# Redesigning a minibinder for RNA pyrophosphohydrolase

The target is RNA pyrophosphohydrolase from a Rhodospirillaceae bacterium.

Target sequence: MVTDLYRSGVGIMLLNTERRILMGKRIGVESRAWQMPQGGIDECEDPQSAAVRELLEEVGTDKIEILGVSKSWLRYDLPGNMAATSWNGKYKGQRQKWFAMMFTGLDSDINLYTSEHPEFEEWAWMEPEKCLQEIIDFKKLLYRSVFKEFAKFLSS

Starting binder sequence: MRRRRRAREYRRRVLEFAQEFLEALLSLRDDPAGSEARIEAVSEQIPDDDLRFAALEVAYARLEEQ

Modelled complex:
């Protein structure tokens, strides 16, 4: 994969039948700690394969149906000085293809510790407004873009 | 069992690197060159992008809690 100024990744908006979104609480953070599953795209890996792999690794299940994918790469920047120095200025942030998915399993299928690199220590189904309250500030614009892109899967 | 031990070790590494990033970030305003050098040095110790990104994001979240 060719890297420009953004690390290439995927994000997953996993919905249950009540149109609530799966959020995980990140290990080691007390406030604004919740986020949707996400991760990097491996070399020679297409974005859809990466999304399913990341879901399996972080949430422990692949019992899903893909509803849609974002038309473009959605981006967020790391806060200024962190971006400037973290990879000799190589990355400003991440660019991500987002996947809307419907969960077709049971809550008991969710297992946060199926990999050696767990991201989450808790999980919950949340309404979109709560997701925006619980995400770290520098990802709020990204989350608004995701929810706008996938509004047809969230509308009542 | 083995997965739980490795998961705990991974969490420890994320938190340890996050603390190093946080300490560097706390001095950025008063010593920008020194802070930047420390951030680069910490970054070079981290073996993969996922761990590095996780640690940086934890550090930023904790900085906001300050």
């Amino acid at each position: 994969m060719v890297t420009d100024l953004y690390r290439s990744g995927v994000g997953i908006m996993l919905l249950n039948t009540e149109r609530r979104i799966l959020m995980g609480k990140r290990i080691g953070v007390e406030s604004r700690a919740w986020q949707m599953p996400q991760g990097g795209i491996d070399e020679c890996e297409d974005p859809q394969s990466a999304a399913v792999r990341e879901l399996l690794e972080e949430v422990g299940t692949d019992k899903i149906e893909i509803l849609g994918v974002s038309k473009s790469w959605l981006r967020y920047d790391l806060p200024g000085n962190m971006a400037a120095t973290s990879w000799n200025g190589k990355y400003k942030g991440q660019r991500q293809k987002w996947f809307a998915m419907m969960f077709t399993g049971l809550d008991s299928d969710i297992n946060l510790y199926t990999s050696e690199h767990p991201e989450f220590e808790e999980w919950a189904w949340m309404e979109p407004e709560k997701c925006l309250q619980e995400i770290i500030d520098f990802k709020k614009l990204l989350y608004r873009s995701v929810f706008k892109e996938f509004a047809k899967f969230l509308s009542s | 069992m083995r997965r739980r031990r490795r998961a705990r070790e991974y969490r420890r590494r994320v938190l340890e690197f996050a603390q190093e990033f946080l300490e560097a970030l706390l001095s950025l305003r008063d010593d920008p060159a020194g802070s930047e050098a420390r951030i680069e040095a910490v970054s070079e110790q981290i073996p993969d992008d996922d761990l590095r990104f996780a640690a940086l994001e934890v550090a930023y979240a904790r900085l906001e809690e300050q």

Every structure and outcome here is a computed prediction, not a laboratory measurement.

Trial 1. With binder substitutions arginine 6 to lysine and valine 58 to isoleucine, the predicted complex appears more stable than the starting one. Lys6 still touches the target's Glu116 but loses the salt bridge, while Ile58 stays against the target's Val29. The larger isoleucine may fill that hydrophobic contact better, though neither substitution is tested alone. Both are kept in the parent, the best design so far and the basis for the next trial.

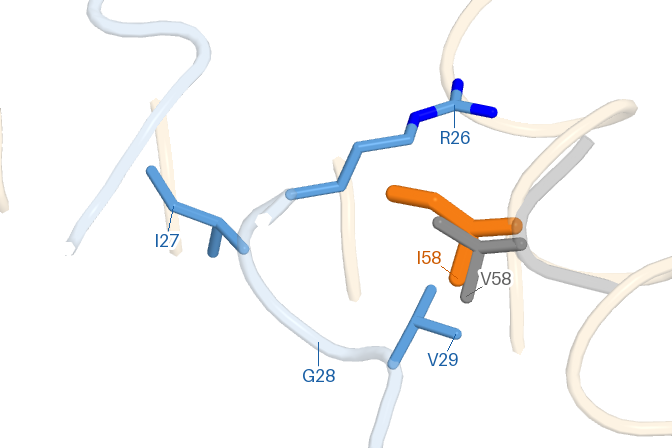
Valine 58 to isoleucine near target Gly28 and Val29, with the old side chain gray, the new one orange and target residues blue. Only one of the repeated predictions is pictured each time, with dashes for its possible hydrogen bonds; the discussion ignores those that don't recur across predictions.

Trial 2. Judged against the parent, a variant with glutamate 36 to aspartate and glutamate 57 to arginine has a far looser predicted hold. The parent's Glu57 forms salt bridges with target Arg26 and Lys139 and a hydrogen bond to target Tyr76. Arg57 pairs with target Glu119 instead, but sits near the positive Arg26, and the binder shifts. Charge reversal is the likely problem, although position 36 also loses touch with target Thr85.

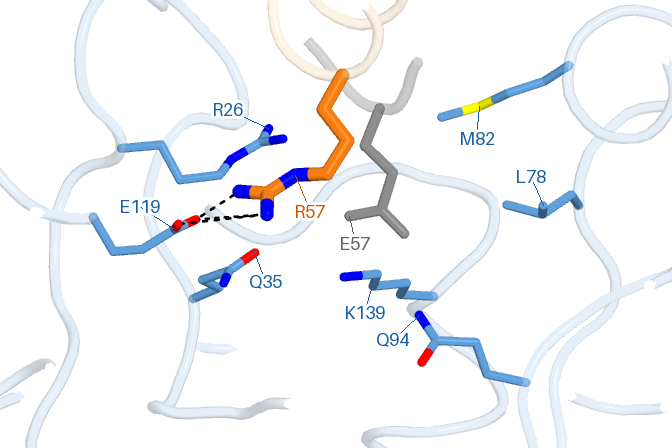
Glutamate 57 to arginine, with target Arg26, Met82, Glu119 and Lys139.

Trial 3. In silico, tyrosine 10 to glutamine with arginine 11 to glycine should lower affinity. Gln10 still meets the target's His117, but Gly11 gives up arginine's contact with target Ile27 and its salt bridge to target Glu121. Glycine also tends to destabilize helices, so it may weaken the binder's first helix.

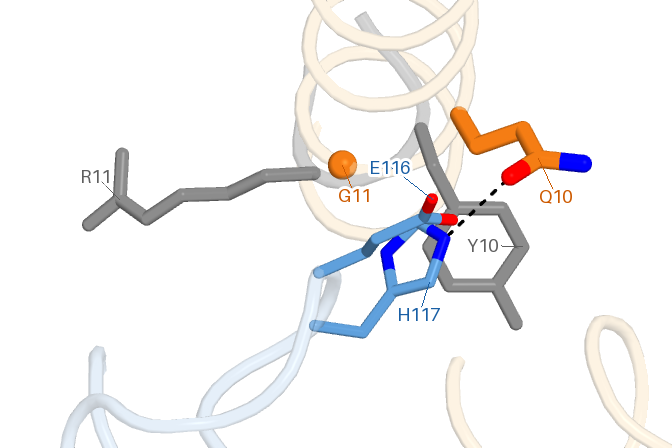
Tyrosine 10 to glutamine and arginine 11 to glycine near target Glu116 and His117, with the old binder overlaid on the new pose.

Trial 4. Against the target, the arginine 3 to tryptophan variant is predicted to perform better than the parent. In the binder's opening loop, Arg3 touches target Thr114 and Ser115, whereas Trp3 lies against target Ile27, Tyr113, Pro118 and Glu121. Its broad aromatic ring probably buries more nonpolar surface in this patch. Trp3 is carried forward.

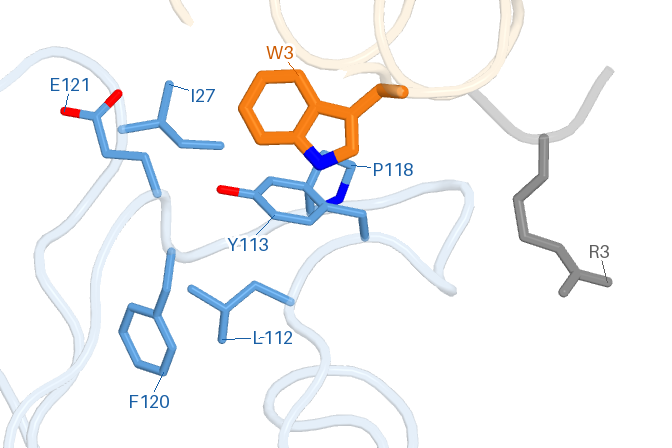
Arginine 3 to tryptophan near target Ile27, Tyr113, Pro118 and Glu121, with the old binder overlaid on the new pose.

Trial 5. Combining tyrosine 10 to leucine with aspartate 50 to phenylalanine is predicted to strongly disfavor complex formation. In the parent, Tyr10 rests on target His117 and Asp50 forms a salt bridge with target Arg7, which phenylalanine cannot do. The variant cannot be placed reliably on the target, so its contacts are unknown and neither substitution can be singled out.

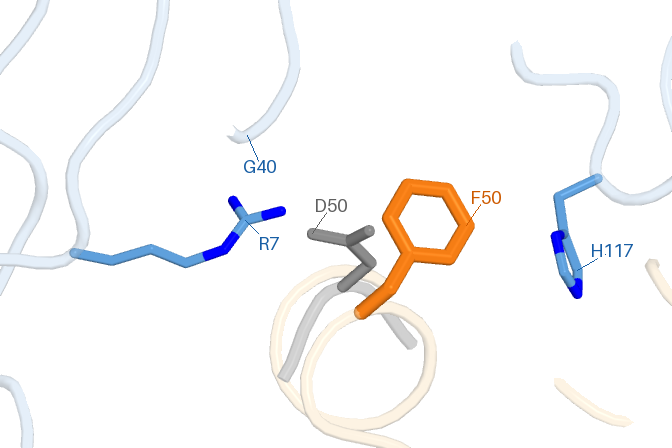
Aspartate 50 to phenylalanine, with target Arg7, Gly40 and His117.

Trial 6. Carrying glutamate 57 to lysine, the modelled complex appears far less stable than the parent's. This position in the third helix loses its links to target Arg26, Tyr76, Phe138 and Lys139, and the binder shifts, with Lys57 reaching target Glu119. Made alone, the substitution shows that Glu57 matters, probably because its negative charge complements this basic site.

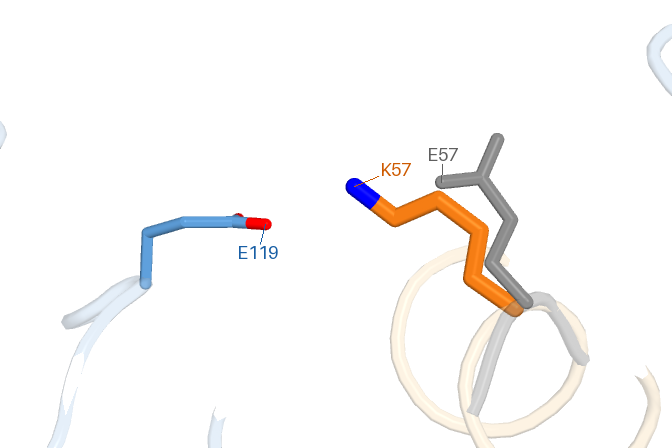
Glutamate 57 to lysine near target Glu119, with the old binder overlaid on the new pose.

Trial 7. Compared with the parent, the alanine 61 to leucine variant has a much looser predicted hold. Leu61 keeps alanine's contact with target Val29 and adds target Ala33 and Ile136, while binder Phe53 and Glu64 lose touch with target Gly93 and Asp137, respectively. The contacts alone do not explain so large a drop, but the extra bulk may keep the helix from seating closely.

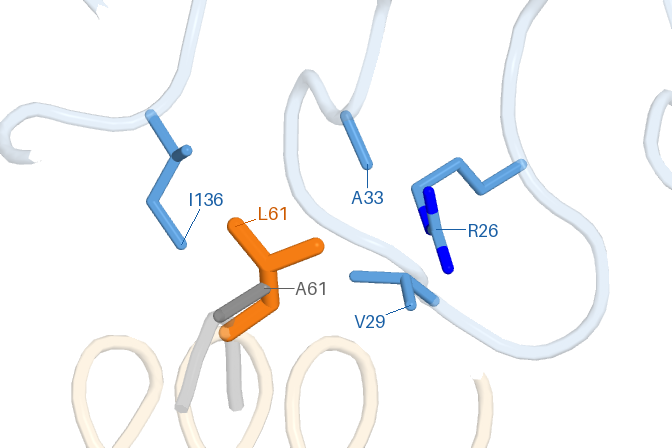
Alanine 61 to leucine, with target Val29, Ala33 and Ile136.

Trial 8. In silico, phenylalanine 53 to tyrosine with glutamate 65 to leucine should reduce affinity. Tyr53 gains hydrogen bonds to target Tyr76 and Gln94 but leaves target Arg7, Tyr91 and Gly93 for Met82, Ser86 and Trp87. Leu65 touches target Ser31 and Arg32, without glutamate's hydrogen bonds to the target backbone at Glu30 and Ser31. Either the relocated ring or those lost bonds could be responsible.

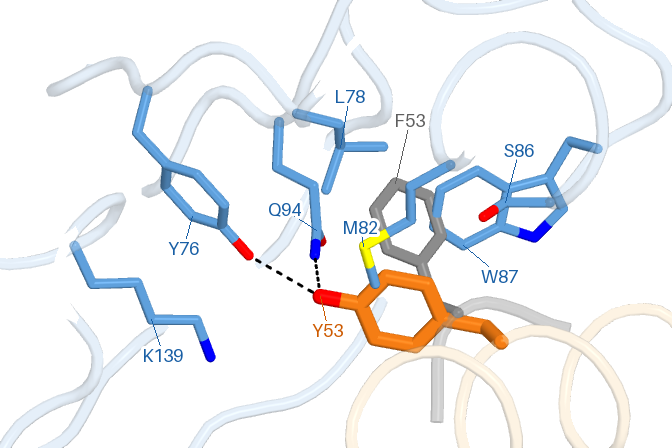
Phenylalanine 53 to tyrosine, with target Tyr76, Leu78, Trp87 and Gln94.

Trial 9. The variant with phenylalanine 53 to tryptophan and alanine 54 to glutamine is predicted to outperform the parent. Trp53 retains the contacts with target Arg7, Leu78, Tyr91, Gly93 and Gln94 and adds a hydrogen bond to target Tyr76. Where Ala54 only grazes target Arg26, Gln54 hydrogen bonds to the backbone of target Pro118. Together these gains seem to outweigh losses that include binder Glu57's salt bridge to target Arg26. Both substitutions join the parent.

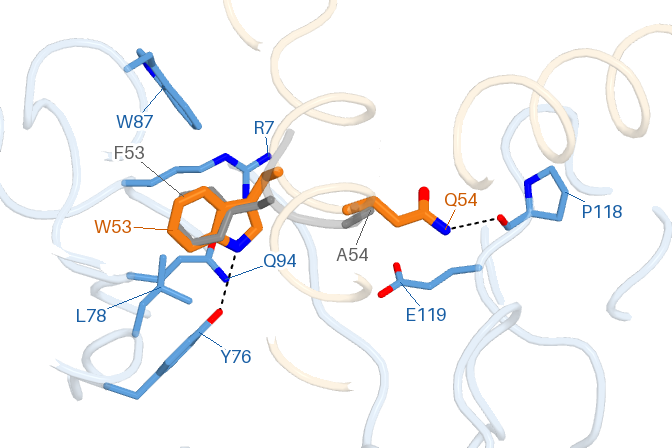
Phenylalanine 53 to tryptophan and alanine 54 to glutamine, with target Arg7, Tyr76, Leu78, Gln94 and Pro118.

Trial 10. Methionine 1 to glutamine with glutamate 36 to arginine is expected to strongly disfavor complex formation. Gln1 loses methionine's contact with target Tyr113, and nearby binder Trp3 loses its contacts with target Leu112, Pro118 and Glu121. Arg36 only brushes target Thr85, where Glu36 has no lasting contact. A loosened opening loop is a plausible cause, though the charge reversal may contribute.

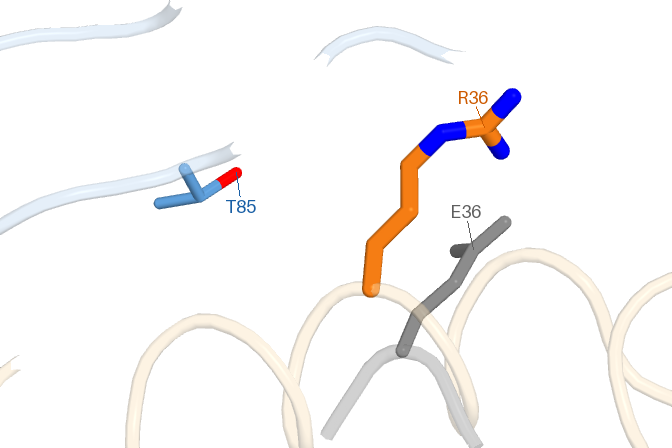
Glutamate 36 to arginine, with target Thr85.

Trial 11. Carrying glutamate 40 to asparagine, the modelled complex appears about as stable as the parent's. In the second helix, Asn40 trades glancing contact with target Thr85 and Asn88 for a hydrogen bond to Thr85. A bond at the interface's edge may gain little over one to water. The parent keeps Glu40.

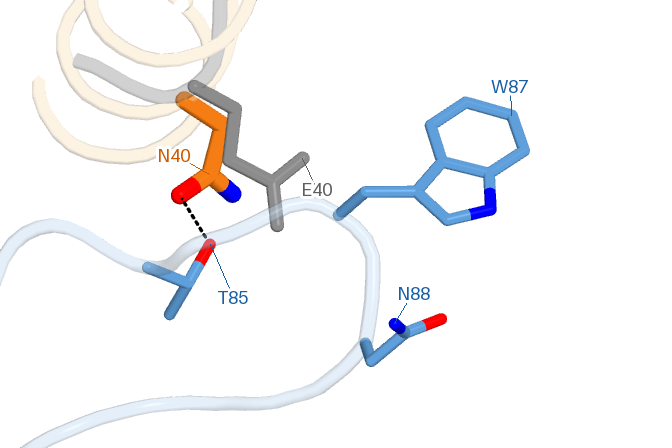
Glutamate 40 to asparagine, with target Thr85, Trp87 and Asn88.

Trial 12. Judged against the parent, a variant with methionine 1 to glutamine and tyrosine 60 to leucine has a looser predicted hold. Leu60 keeps tyrosine's contacts with target Pro79 and Phe138, exchanging target Leu78 for Met82. Gln1 again fails to hold target Tyr113, and binder Trp3 loses the same contacts as in trial 10, which casts suspicion on position 1.

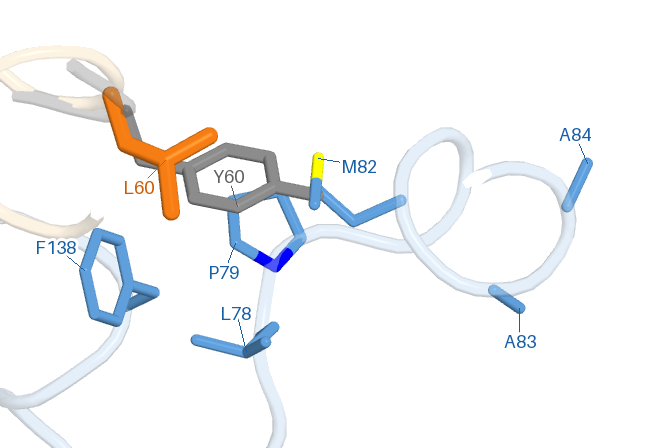
Tyrosine 60 to leucine, with target Leu78, Pro79, Met82 and Phe138.

Trial 13. In silico, tyrosine 10 to aspartate with glutamate 57 to serine should sharply lower affinity. No dependable binding arrangement emerges, so only the parent's contacts offer clues. Serine is uncharged and probably too short to reach target Tyr76 and Lys139, while aspartate removes the ring that rests on target His117.

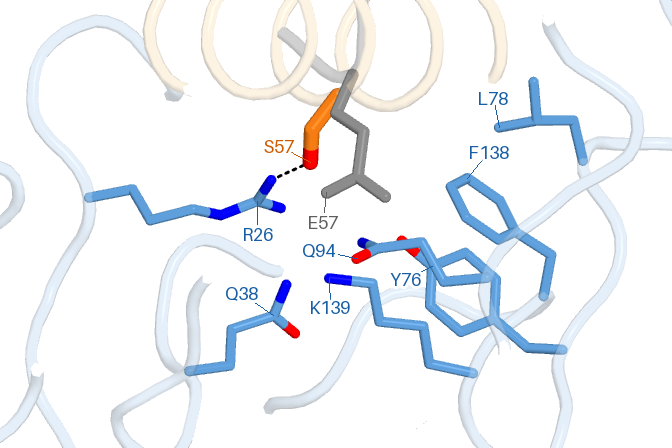
Glutamate 57 to serine, with target Arg26, Tyr76 and Lys139.

Trial 14. Against the target, a variant with leucine 15 to glutamine and glutamate 57 to tyrosine is predicted to perform far worse than the parent. Again the binder's placement is uncertain. The parent's Leu15 only skims target Ile27 and Gly28, so the likelier cause is a bulky, neutral ring replacing the charge that pairs with target Lys139.

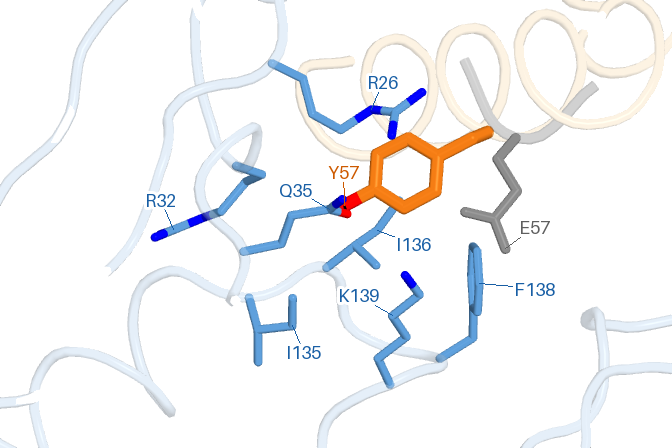
Glutamate 57 to tyrosine, with target Arg26, Phe138 and Lys139.

Trial 15. Methionine 1 to glutamine with aspartate 50 to serine likely disfavors complex formation, according to the prediction. Ser50 reduces the salt bridge with target Arg7 to a faint touch. Gln1 once more loses target Tyr113, with the same losses at binder Trp3, so the cost of the serine itself is unclear.

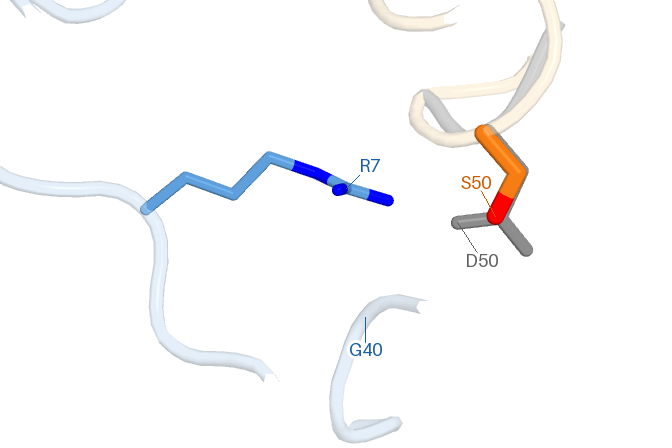
Aspartate 50 to serine, with target Arg7 and Gly40.

Trial 16. With leucine 63 to glutamate, the modelled complex appears about as stable as the parent's. Neither side chain makes lasting contact with the target, which probably explains the tolerance. Neighboring binder Glu64 gains a salt bridge to target Arg32 without clear benefit, and the substitution is not kept.

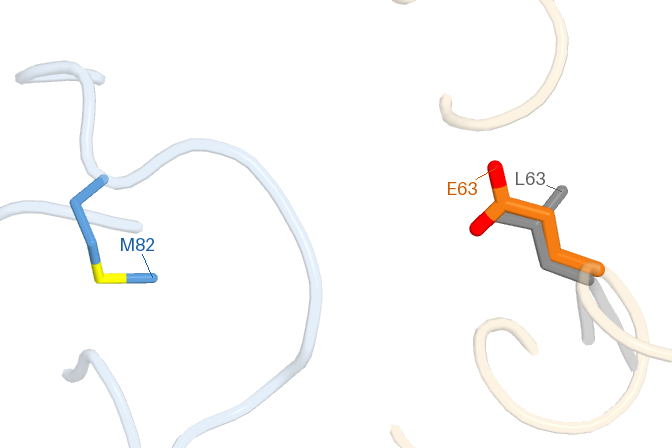
Leucine 63 to glutamate, with target Met82.

Trial 17. With tyrosine 60 to leucine alone, the predicted hold is neither firmer nor looser than the parent's. Leu60 again meets target Pro79, Met82 and Phe138, suggesting that nonpolar contact suffices here without an aromatic ring. This points to Gln1 as the liability in trial 12. The parent keeps Tyr60.

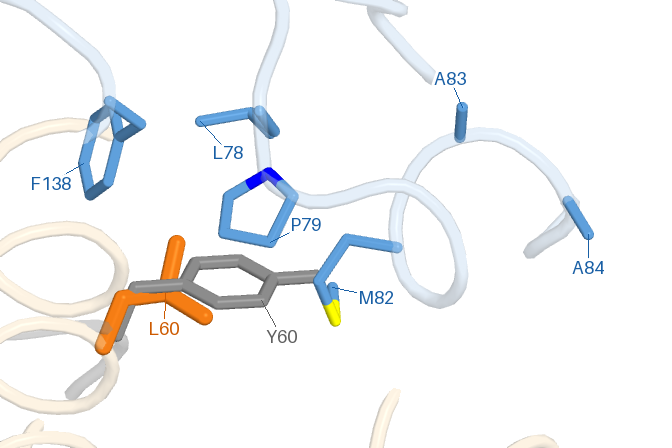
Tyrosine 60 to leucine, with target Leu78, Pro79, Met82 and Phe138.

The best design overall comes from trial 9 and is predicted to bind far better than the start. It carries arginine 3 to tryptophan, arginine 6 to lysine, phenylalanine 53 to tryptophan, alanine 54 to glutamine and valine 58 to isoleucine.

Final binder sequence: MRWRRKAREYRRRVLEFAQEFLEALLSLRDDPAGSEARIEAVSEQIPDDDLRWQALEIAYARLEEQ

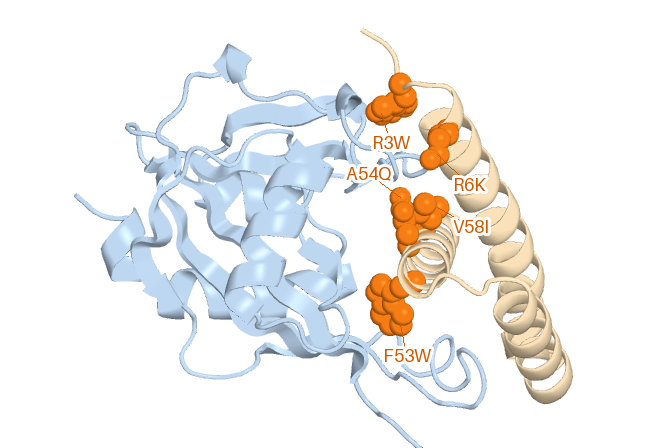
The final complex, with the target pale blue, the binder pale orange and side chains that differ from the start as orange spheres.

The predictions favor a binder that grips this target with its third helix and opening loop. On the helix, they favor glutamate at 57, facing target Tyr76 and Lys139, and a small residue at 61 against target Val29. Tryptophan at 53 with glutamine at 54 does well as a pair, preserving packing while adding hydrogen bonds. Isoleucine at 58 is favored in combination with lysine at 6, and position 60 accepts tyrosine or leucine. In the loop, large hydrophobic side chains, Met1 and Trp3, suit the patch around target Tyr113 and Pro118.

The predictions argue against positive charge at binder position 57, leucine's bulk at 61 and, probably, glutamine at 1. Binder Tyr10, Arg11, Asp50 and Glu65 are safest retained, although each is replaced only alongside another substitution. The peripheral substitutions at 40 and 63 make little difference: an added contact is no guarantee of better predicted binding, and the main anchors come first.